# Tuning an antibody Fv against a DUF3791 protein

The starting design is an antibody Fv whose heavy and light loops sit across a mostly helical face of a DUF3791 domain-containing protein from Bacteroidales.

Starting design: VH: EVQLVQSGAEVKKPGSSVKVSCKASGGSSSIPRISWVRQAPGQGLEWMGGIFSPINIINYAQKFQGRVTITADESTSTAYMELSSLRSEDTAVYYCARLQPSSGGSGPFVDSWGQGTLVTVSS VL: NFMLTQPHSVSESPGKTVTISCTRSSGSISSKLVYWYQQRPGSAPTTVIYRGSKRPSGVPDRFSGSIDSSSNSASLTISGLKTEDEADYYCQSMDGGIFIEVFGGGTKLTVL

Target: MISDLLLWNKIGRIIVLLSEHLNISSERALGIFYESDTCERLHDPETGLYLMGDLYIVNDVIRELQDKMG

Structure prediction before any mutation:
Amino acid sequence: MISDLLLWNKIGRIIVLLSEHLNISSERALGIFYESDTCERLHDPETGLYLMGDLYIVNDVIRELQDKMG
Amino acid sequence: EVQLVQSGAEVKKPGSSVKVSCKASGGSSSIPRISWVRQAPGQGLEWMGGIFSPINIINYAQKFQGRVTITADESTSTAYMELSSLRSEDTAVYYCARLQPSSGGSGPFVDSWGQGTLVTVSS
Amino acid sequence: NFMLTQPHSVSESPGKTVTISCTRSSGSISSKLVYWYQQRPGSAPTTVIYRGSKRPSGVPDRFSGSIDSSSNSASLTISGLKTEDEADYYCQSMDGGIFIEVFGGGTKLTVL
Repeated sequence: MISDLLLWNKIGRIIVLLSEHLNISSERALGIFYESDTCERLHDPETGLYLMGDLYIVNDVIRELQDKMG
Repeated sequence: EVQLVQSGAEVKKPGSSVKVSCKASGGSSSIPRISWVRQAPGQGLEWMGGIFSPINIINYAQKFQGRVTITADESTSTAYMELSSLRSEDTAVYYCARLQPSSGGSGPFVDSWGQGTLVTVSS
Repeated sequence: NFMLTQPHSVSESPGKTVTISCTRSSGSISSKLVYWYQQRPGSAPTTVIYRGSKRPSGVPDRFSGSIDSSSNSASLTISGLKTEDEADYYCQSMDGGIFIEVFGGGTKLTVL
């Protein structure tokens, strides 16, 4: 189980990487992350997603966005 | 269990500034996401702005843009909100609220609100 | 920029069910970004629903949240009403493009 502090710092890094990969502001990336199912899975210890590297999680968010666009 | 403890009530004159503090203590004392919300007497909740500390994202409601400054000091677990050029309509209770990850897998939510700080602006 | 509209007041008898609506004025409502707060007189708010339908630990399962995309609204439903449920209830959501939080005007629930 990851501590809240470590999880928040990981989320901070994920948001920066998202903003870079999508060429958008960090504020917009924060909103995209909070709206995602990936955000919920990252918080869920049963998924184990919090154990994966930052880029793995970023790619999950991007795949989710692509799937929603069709 | 975490508690957010805010600074005490203030009486201010129009045109002055007020700075309200919000300190996390008890359980988890991190303040990764703090929102500031006010409530005028007999009125509803009004968002003023917020800070996402890990990467220093700060957003303000357009109504307060230019008059409000939000900061956080993780080393003291304290967030601050300063409102300048006070007017009588700024009389309200000012709350801080902390968004925290929830164990159990459902995503973040506001897990703690400060007790509120009454700011009275009198002519 | 959008508004969230709630009825000013609702009332119902103990044991019955009440539903409080929250309608978004522009842009699509997102269940992942809808929150509900309870505020008793003289107290700070507390979260009763987050991310549209989820309950924090300690919130009774008689509190539920839902989204109706056809009416662009969220709803808080409280079944088995108790006198202790008498409070003000606020919905909240965010602008997904710019991370800006918006509260509804609030609903006073009276349990008679």

All structures are computed, and each outcome rests on a model's assessment of the interface rather than a measurement. Numbering is sequential along each chain; residues marked heavy or light are the binder's, and the rest are the target's.

Heavy Phe52, Ile55 and Ile57 in CDR-H2 cover a largely nonpolar patch including Trp8, Gly12, Ile15 and Leu30, while CDR-H3 reaches Trp8, Tyr34 and His43. Light Ser30, Lys32 and Arg51 meet the acidic Glu35, Asp37 and Glu40.

## Trial 1

Do heavy F52L and I57H hurt predicted binding? Yes, they do, so the starting design stays.

Heavy Phe52 spans Trp8, Gly12, Ile15 and Leu30, whereas the smaller leucine reaches only Leu30. Heavy His57 keeps the isoleucine's neighbours and adds a hydrogen bond to Glu27. Lost aromatic packing is the likelier cause, though neither change is tested alone.

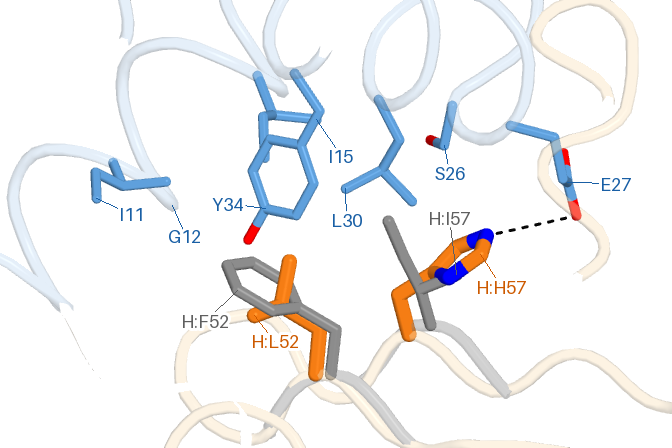
Heavy F52L and I57H near Ile15, Glu27 and Leu30, with old side chains gray, new ones orange and target residues blue. Dashes in these pictures mark polar contacts in a single prediction; a bond that most other predictions lack is treated as absent in the text.

## Trial 2

Do heavy S106G and light G97L compromise modelled binding relative to the running best? No, they improve it, and both are kept.

In CDR-L3, light Leu97 rests against Arg28, which glycine only grazes; arginine's long hydrocarbon stem can suit a nonpolar partner. Heavy position 106 skims Glu40 either way. The leucine offers the clearer explanation, but the gain belongs to the pair.

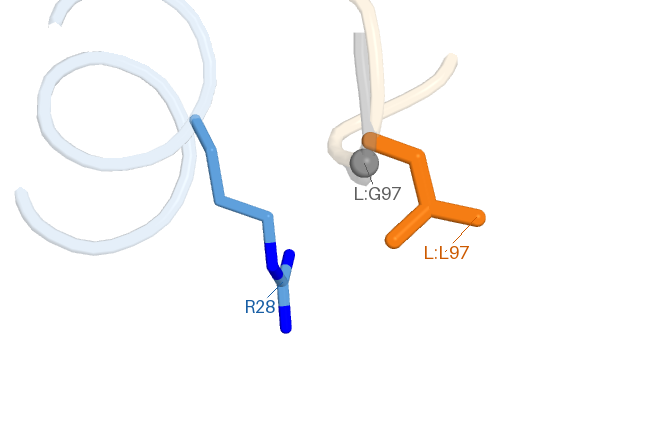
Light G97L beside target Arg28.

## Trial 3

Is heavy G107H a predicted upgrade? No, a downgrade, and it is dropped.

The glycine lightly brushes Glu40 and His43. Histidine presses against Glu40, but heavy Pro108 loses its packing with Cys39, light Lys32 with Glu40, and light Leu33 with Tyr34. The added bulk seems to unsettle its neighbours.

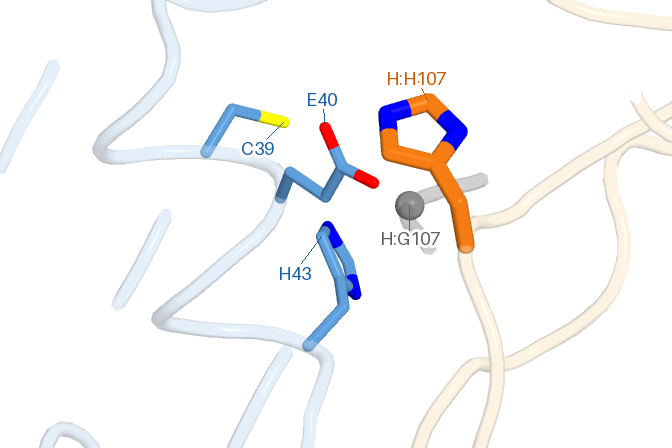
Heavy G107H with target Cys39, Glu40 and His43.

## Trial 4

Are heavy Q100K and light F99W expected to hurt binding? Yes, and neither is kept.

Light Phe99 lies against Leu30, Gly31 and Tyr34, while the larger tryptophan retains only Leu30. Light Leu97 also loses its packing with Arg28. Heavy position 100 makes only faint contact either way. A poorer CDR-L3 fit is plausible, but the lysine may share the blame.

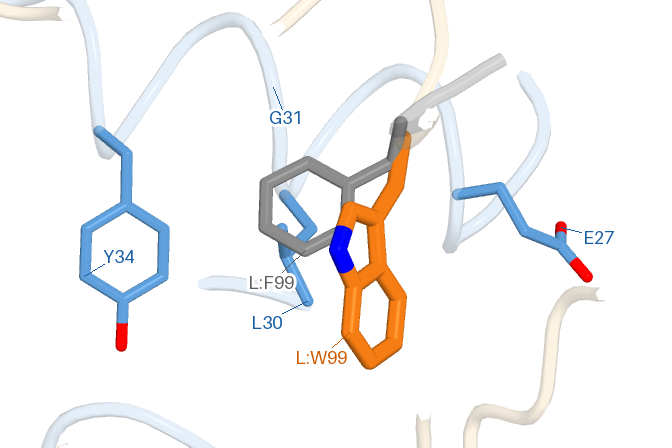
Light F99W among target Glu27, Leu30, Gly31 and Tyr34.

## Trial 5

Does light G96A compromise predicted binding? No, it's an improvement and joins the running best.

The glycine scarcely reaches Arg28 and Gly31. Alanine settles onto Gly31 and makes a backbone hydrogen bond to Arg28. A glycine in a target helix leaves a shallow hollow, which the new methyl group probably fills.

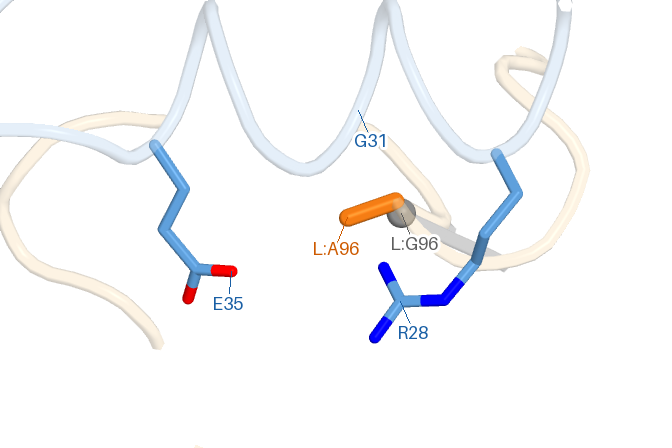
Light G96A near target Arg28, Gly31 and Glu35.

## Trial 6

Is heavy I57L with light F99W an upgrade? Yes, a predicted upgrade, and both carry forward.

Heavy Leu57 covers Ser26, Glu27 and Leu30 just as isoleucine does. Light Trp99 keeps Glu27 and Leu30 but gives up Gly31 and Tyr34. Meanwhile, heavy Phe52 regains Ile15, lost in trial 5, and light Met94 reaches Leu30, suggesting a snugger nonpolar cluster. Since light F99W also appears in trial 4's losing pair, its value may depend on its surroundings.

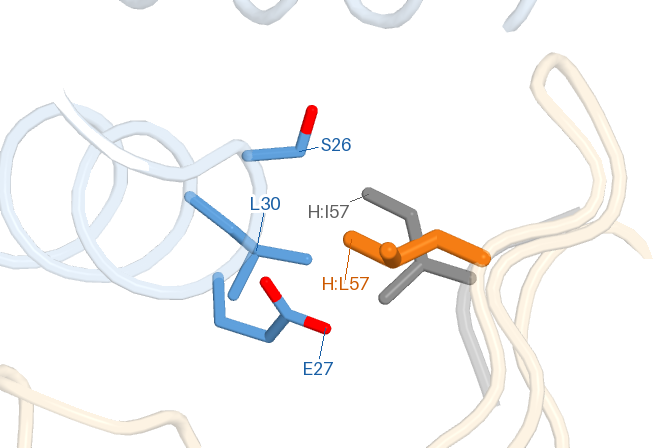
Heavy I57L against target Ser26, Glu27 and Leu30.

## Trial 7

Does light A96G hurt computed binding? Yes, it does, so alanine stays.

Glycine makes a backbone hydrogen bond to Arg28 but loses the packing against Gly31. This suggests that the methyl group, more than the hydrogen bond, explains trial 5.

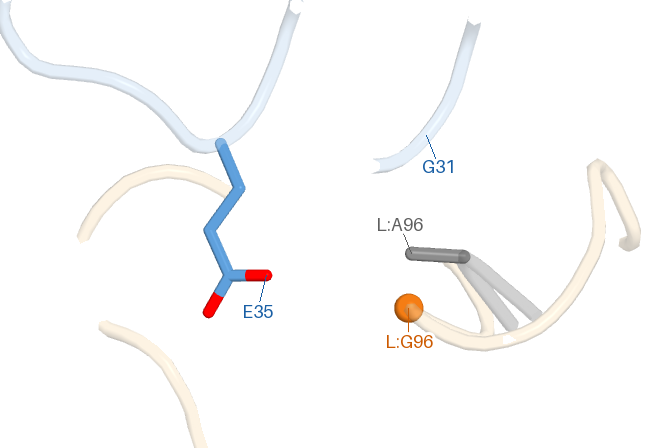
Light A96G near target Gly31 and Glu35.

## Trial 8

Do light L33S and A96G compromise binding relative to the running best? Yes, they are predicted to, and both are discarded.

Light Leu33 lies over Tyr34 and Glu35. Serine lets go of Tyr34 and hydrogen-bonds to Glu35, while light Ser30 loses its own bond there, so one polar contact merely replaces another. The Gly31 packing also disappears, which could itself explain the decline.

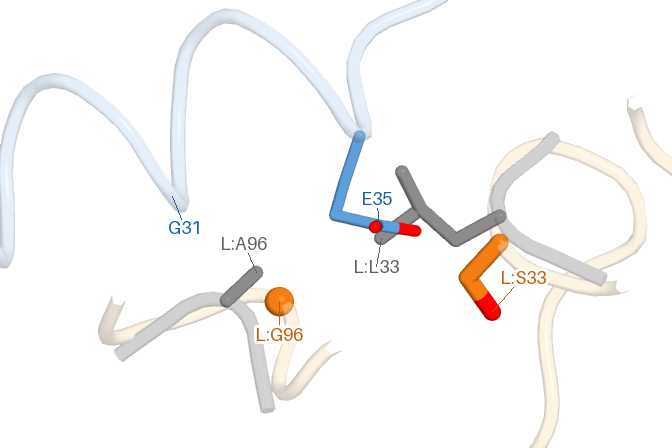
Light A96G and L33S near target Gly31 and Glu35, with the old binder laid onto the new pose.

## Trial 9

Is heavy P108F with light L33S an upgrade? No, the model shows a large downgrade, and neither stays.

Heavy Phe108 adds Trp8, Ile11 and Cys39 to the proline's Tyr34 and His43. Light Ser33 again gives up Tyr34, light Ser30 loses Glu35, and light Met94 leaves Leu30. Extra contacts need not mean a better fit: proline may help shape CDR-H3, although its role is not isolated.

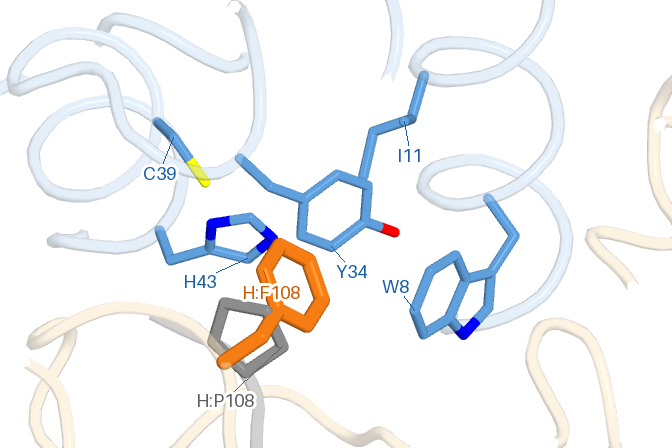
Heavy P108F among target Trp8, Ile11, Tyr34, Cys39 and His43.

## Trial 10

Does light I98F hurt predicted binding? No, it is essentially unchanged, and the running best stands.

Both side chains only graze Glu27, so the ring apparently finds little to grip.

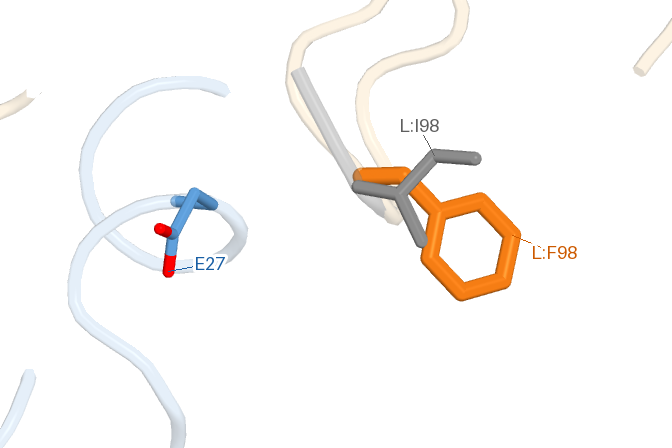
Light I98F beside target Glu27.

## Trial 11

Do heavy F52T and light L33R compromise modelled binding? Yes, severely, and both are rejected.

The small, polar threonine replaces a ring spanning Trp8, Ile11, Gly12, Ile15 and Leu30, and charged arginine replaces the leucine over Tyr34 and Glu35. The variant cannot be placed reliably on the target, so lost nonpolar packing is only an inference from the old contacts.

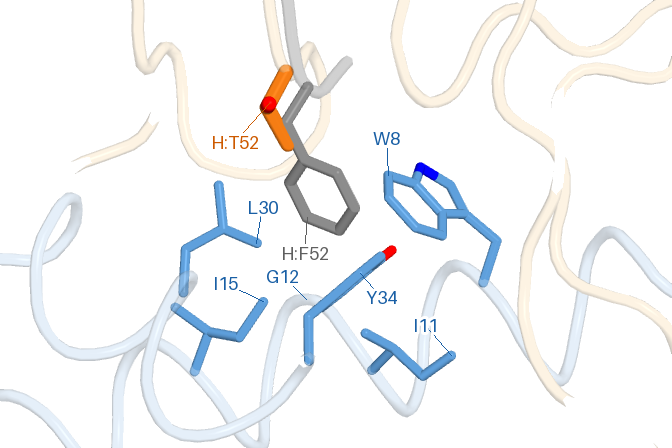
Heavy F52T with target Trp8, Ile11, Gly12, Ile15 and Leu30.

## Trial 12

Is heavy Q100G with light K32R a predicted upgrade? No, more of a sidegrade, and it is not adopted.

Heavy Gly100 forfeits glutamine's hydrogen bond to Trp8. Light Arg32 keeps the salt bridge to Asp37 but not to Glu40, which pairs with light Lys54 instead. The acidic patch seems to accept more than one arrangement of positive charges.

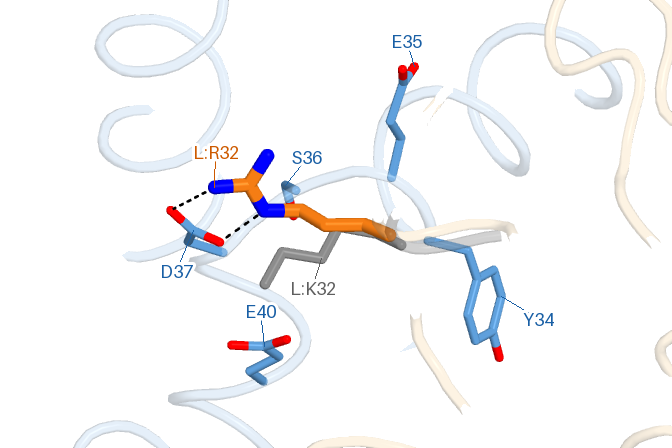
Light K32R near target Glu35, Ser36, Asp37 and Glu40.

## Trial 13

Are heavy L99H and light A96G expected to hurt binding? Yes, and both are set aside.

Heavy position 99 is marginal to the interface with either residue, while light Gly96 has no lasting target contact. A new hydrogen bond from heavy Arg33 to Tyr34 does not rescue the pair. The missing methyl over Gly31 is again the likely cost.

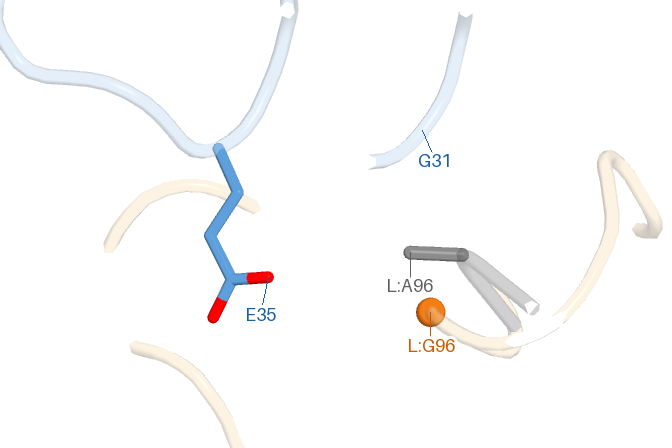
Light A96G with target Gly31 and Glu35.

## Trial 14

Does heavy R33M compromise predicted binding? No, it roughly matches the running best, which is retained.

Arginine leans on Trp8, whereas methionine only skims Leu30 and Tyr34. The lost contact appears dispensable, perhaps because other heavy residues surround Trp8.

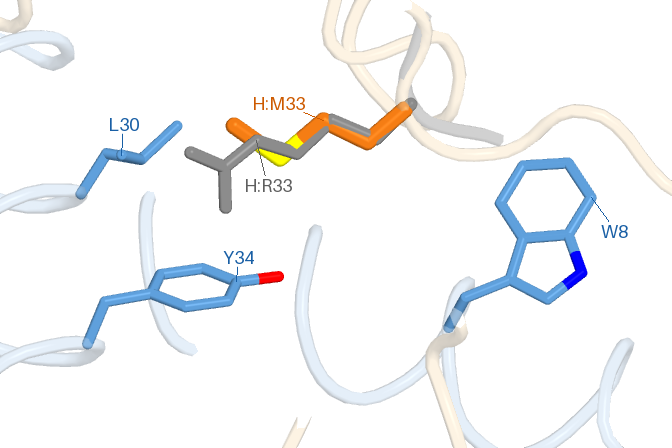
Heavy R33M near target Trp8, Leu30 and Tyr34.

## Trial 15

Is light M94Q with light A96V an upgrade? No, a computed downgrade, so neither is kept.

Polar light Gln94 loses methionine's contact with Leu30. Light Val96 meets Glu35 instead of Gly31, hinting that a branched side chain is too large for the hollow. Either change could be responsible.

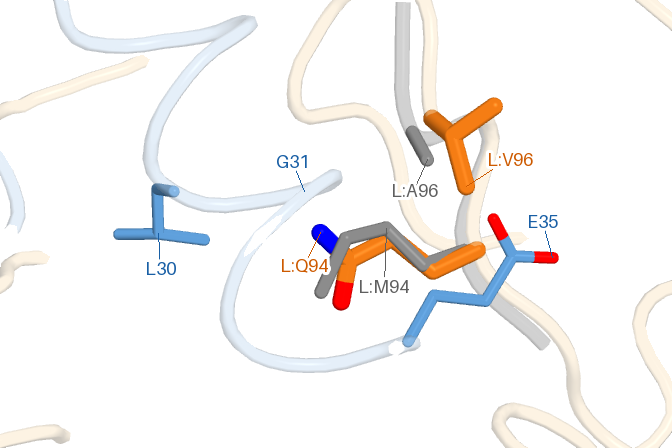
Light A96V and M94Q near target Leu30, Gly31 and Glu35.

## Trial 16

Do light A96G and L97G hurt modelled binding? Yes, they do, and the running best holds.

Restoring both starting glycines reduces the packing against Gly31 and Arg28 to glancing contact. It may also leave CDR-L3 floppier.

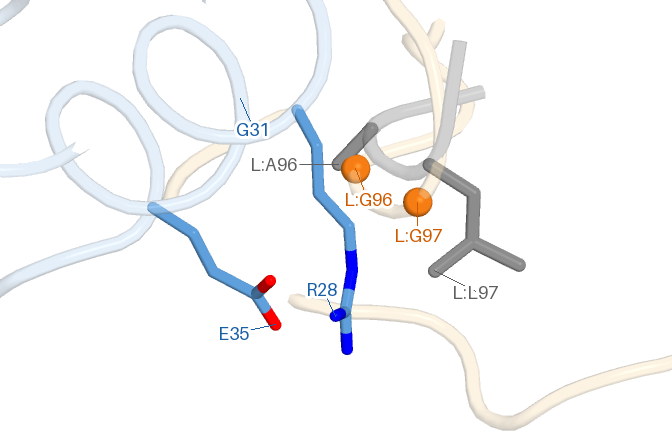
Light A96G and L97G near target Arg28, Gly31 and Glu35.

## Trial 17

Do heavy G106K and light R51K compromise predicted binding? Yes, and both are dropped.

Light Arg51 hydrogen-bonds to the backbones of Tyr34 and Ser36 and forms a salt bridge with Glu40. Lysine, lacking arginine's broad, forked tip, loses the Ser36 bond and the bridge. Heavy Lys106 finds no stable partner where glycine brushes the target, and heavy Phe52 loses Trp8, so the cost may be shared.

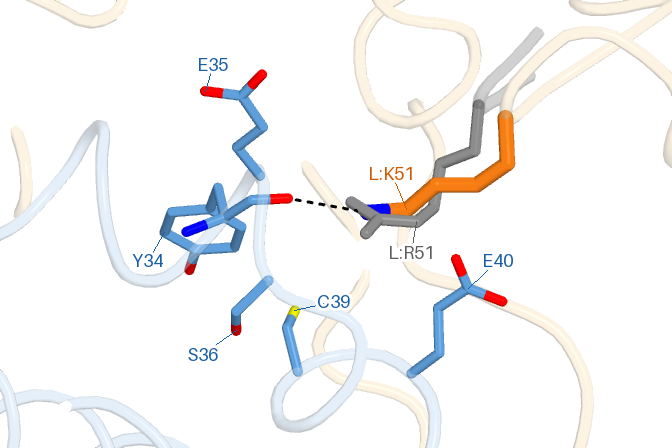
Light R51K with target Tyr34, Ser36 and Glu40.

## The resulting design

The overall best comes from trial 6: VH: EVQLVQSGAEVKKPGSSVKVSCKASGGSSSIPRISWVRQAPGQGLEWMGGIFSPINLINYAQKFQGRVTITADESTSTAYMELSSLRSEDTAVYYCARLQPSSGGGGPFVDSWGQGTLVTVSS VL: NFMLTQPHSVSESPGKTVTISCTRSSGSISSKLVYWYQQRPGSAPTTVIYRGSKRPSGVPDRFSGSIDSSSNSASLTISGLKTEDEADYYCQSMDALIWIEVFGGGTKLTVL

It carries heavy I57L and S106G with light G96A, G97L and F99W. Its interface is confidently modelled and predicted to be far better than the starting one.

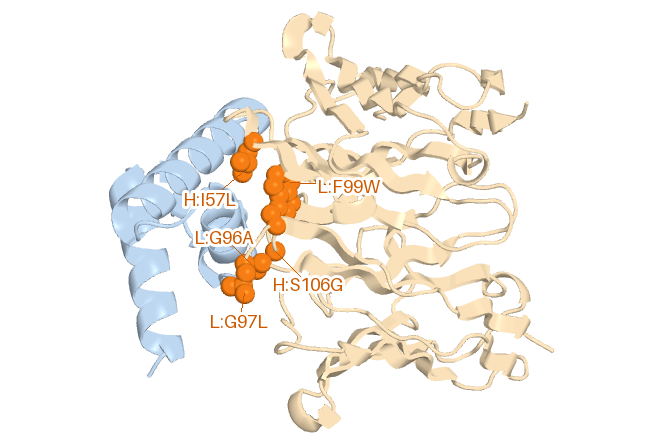
The final complex, with the target pale blue, the binder pale orange and side chains that differ from the start as orange spheres.

## What this target wants

On the nonpolar patch around Trp8, Ile15 and Leu30, the predictions favor an aromatic ring at heavy 52, flanked by aliphatic residues at heavy 55 and 57. Light Met94 and an aromatic residue at light 99 complete the cover over Leu30. The best-isolated preference is alanine at light 96 over Gly31, with light Leu97 alongside against Arg28.

Around the acidic patch, the favored designs keep arginine at light 51, a positive charge at light 32 and leucine at light 33 over Tyr34.

The predictions argue against glycine at light 96 and a bulky histidine at heavy 107. From paired changes only, they also discourage shrinking heavy 52, replacing heavy Pro108 with phenylalanine, valine at light 96, and polar residues at light 33 or 94.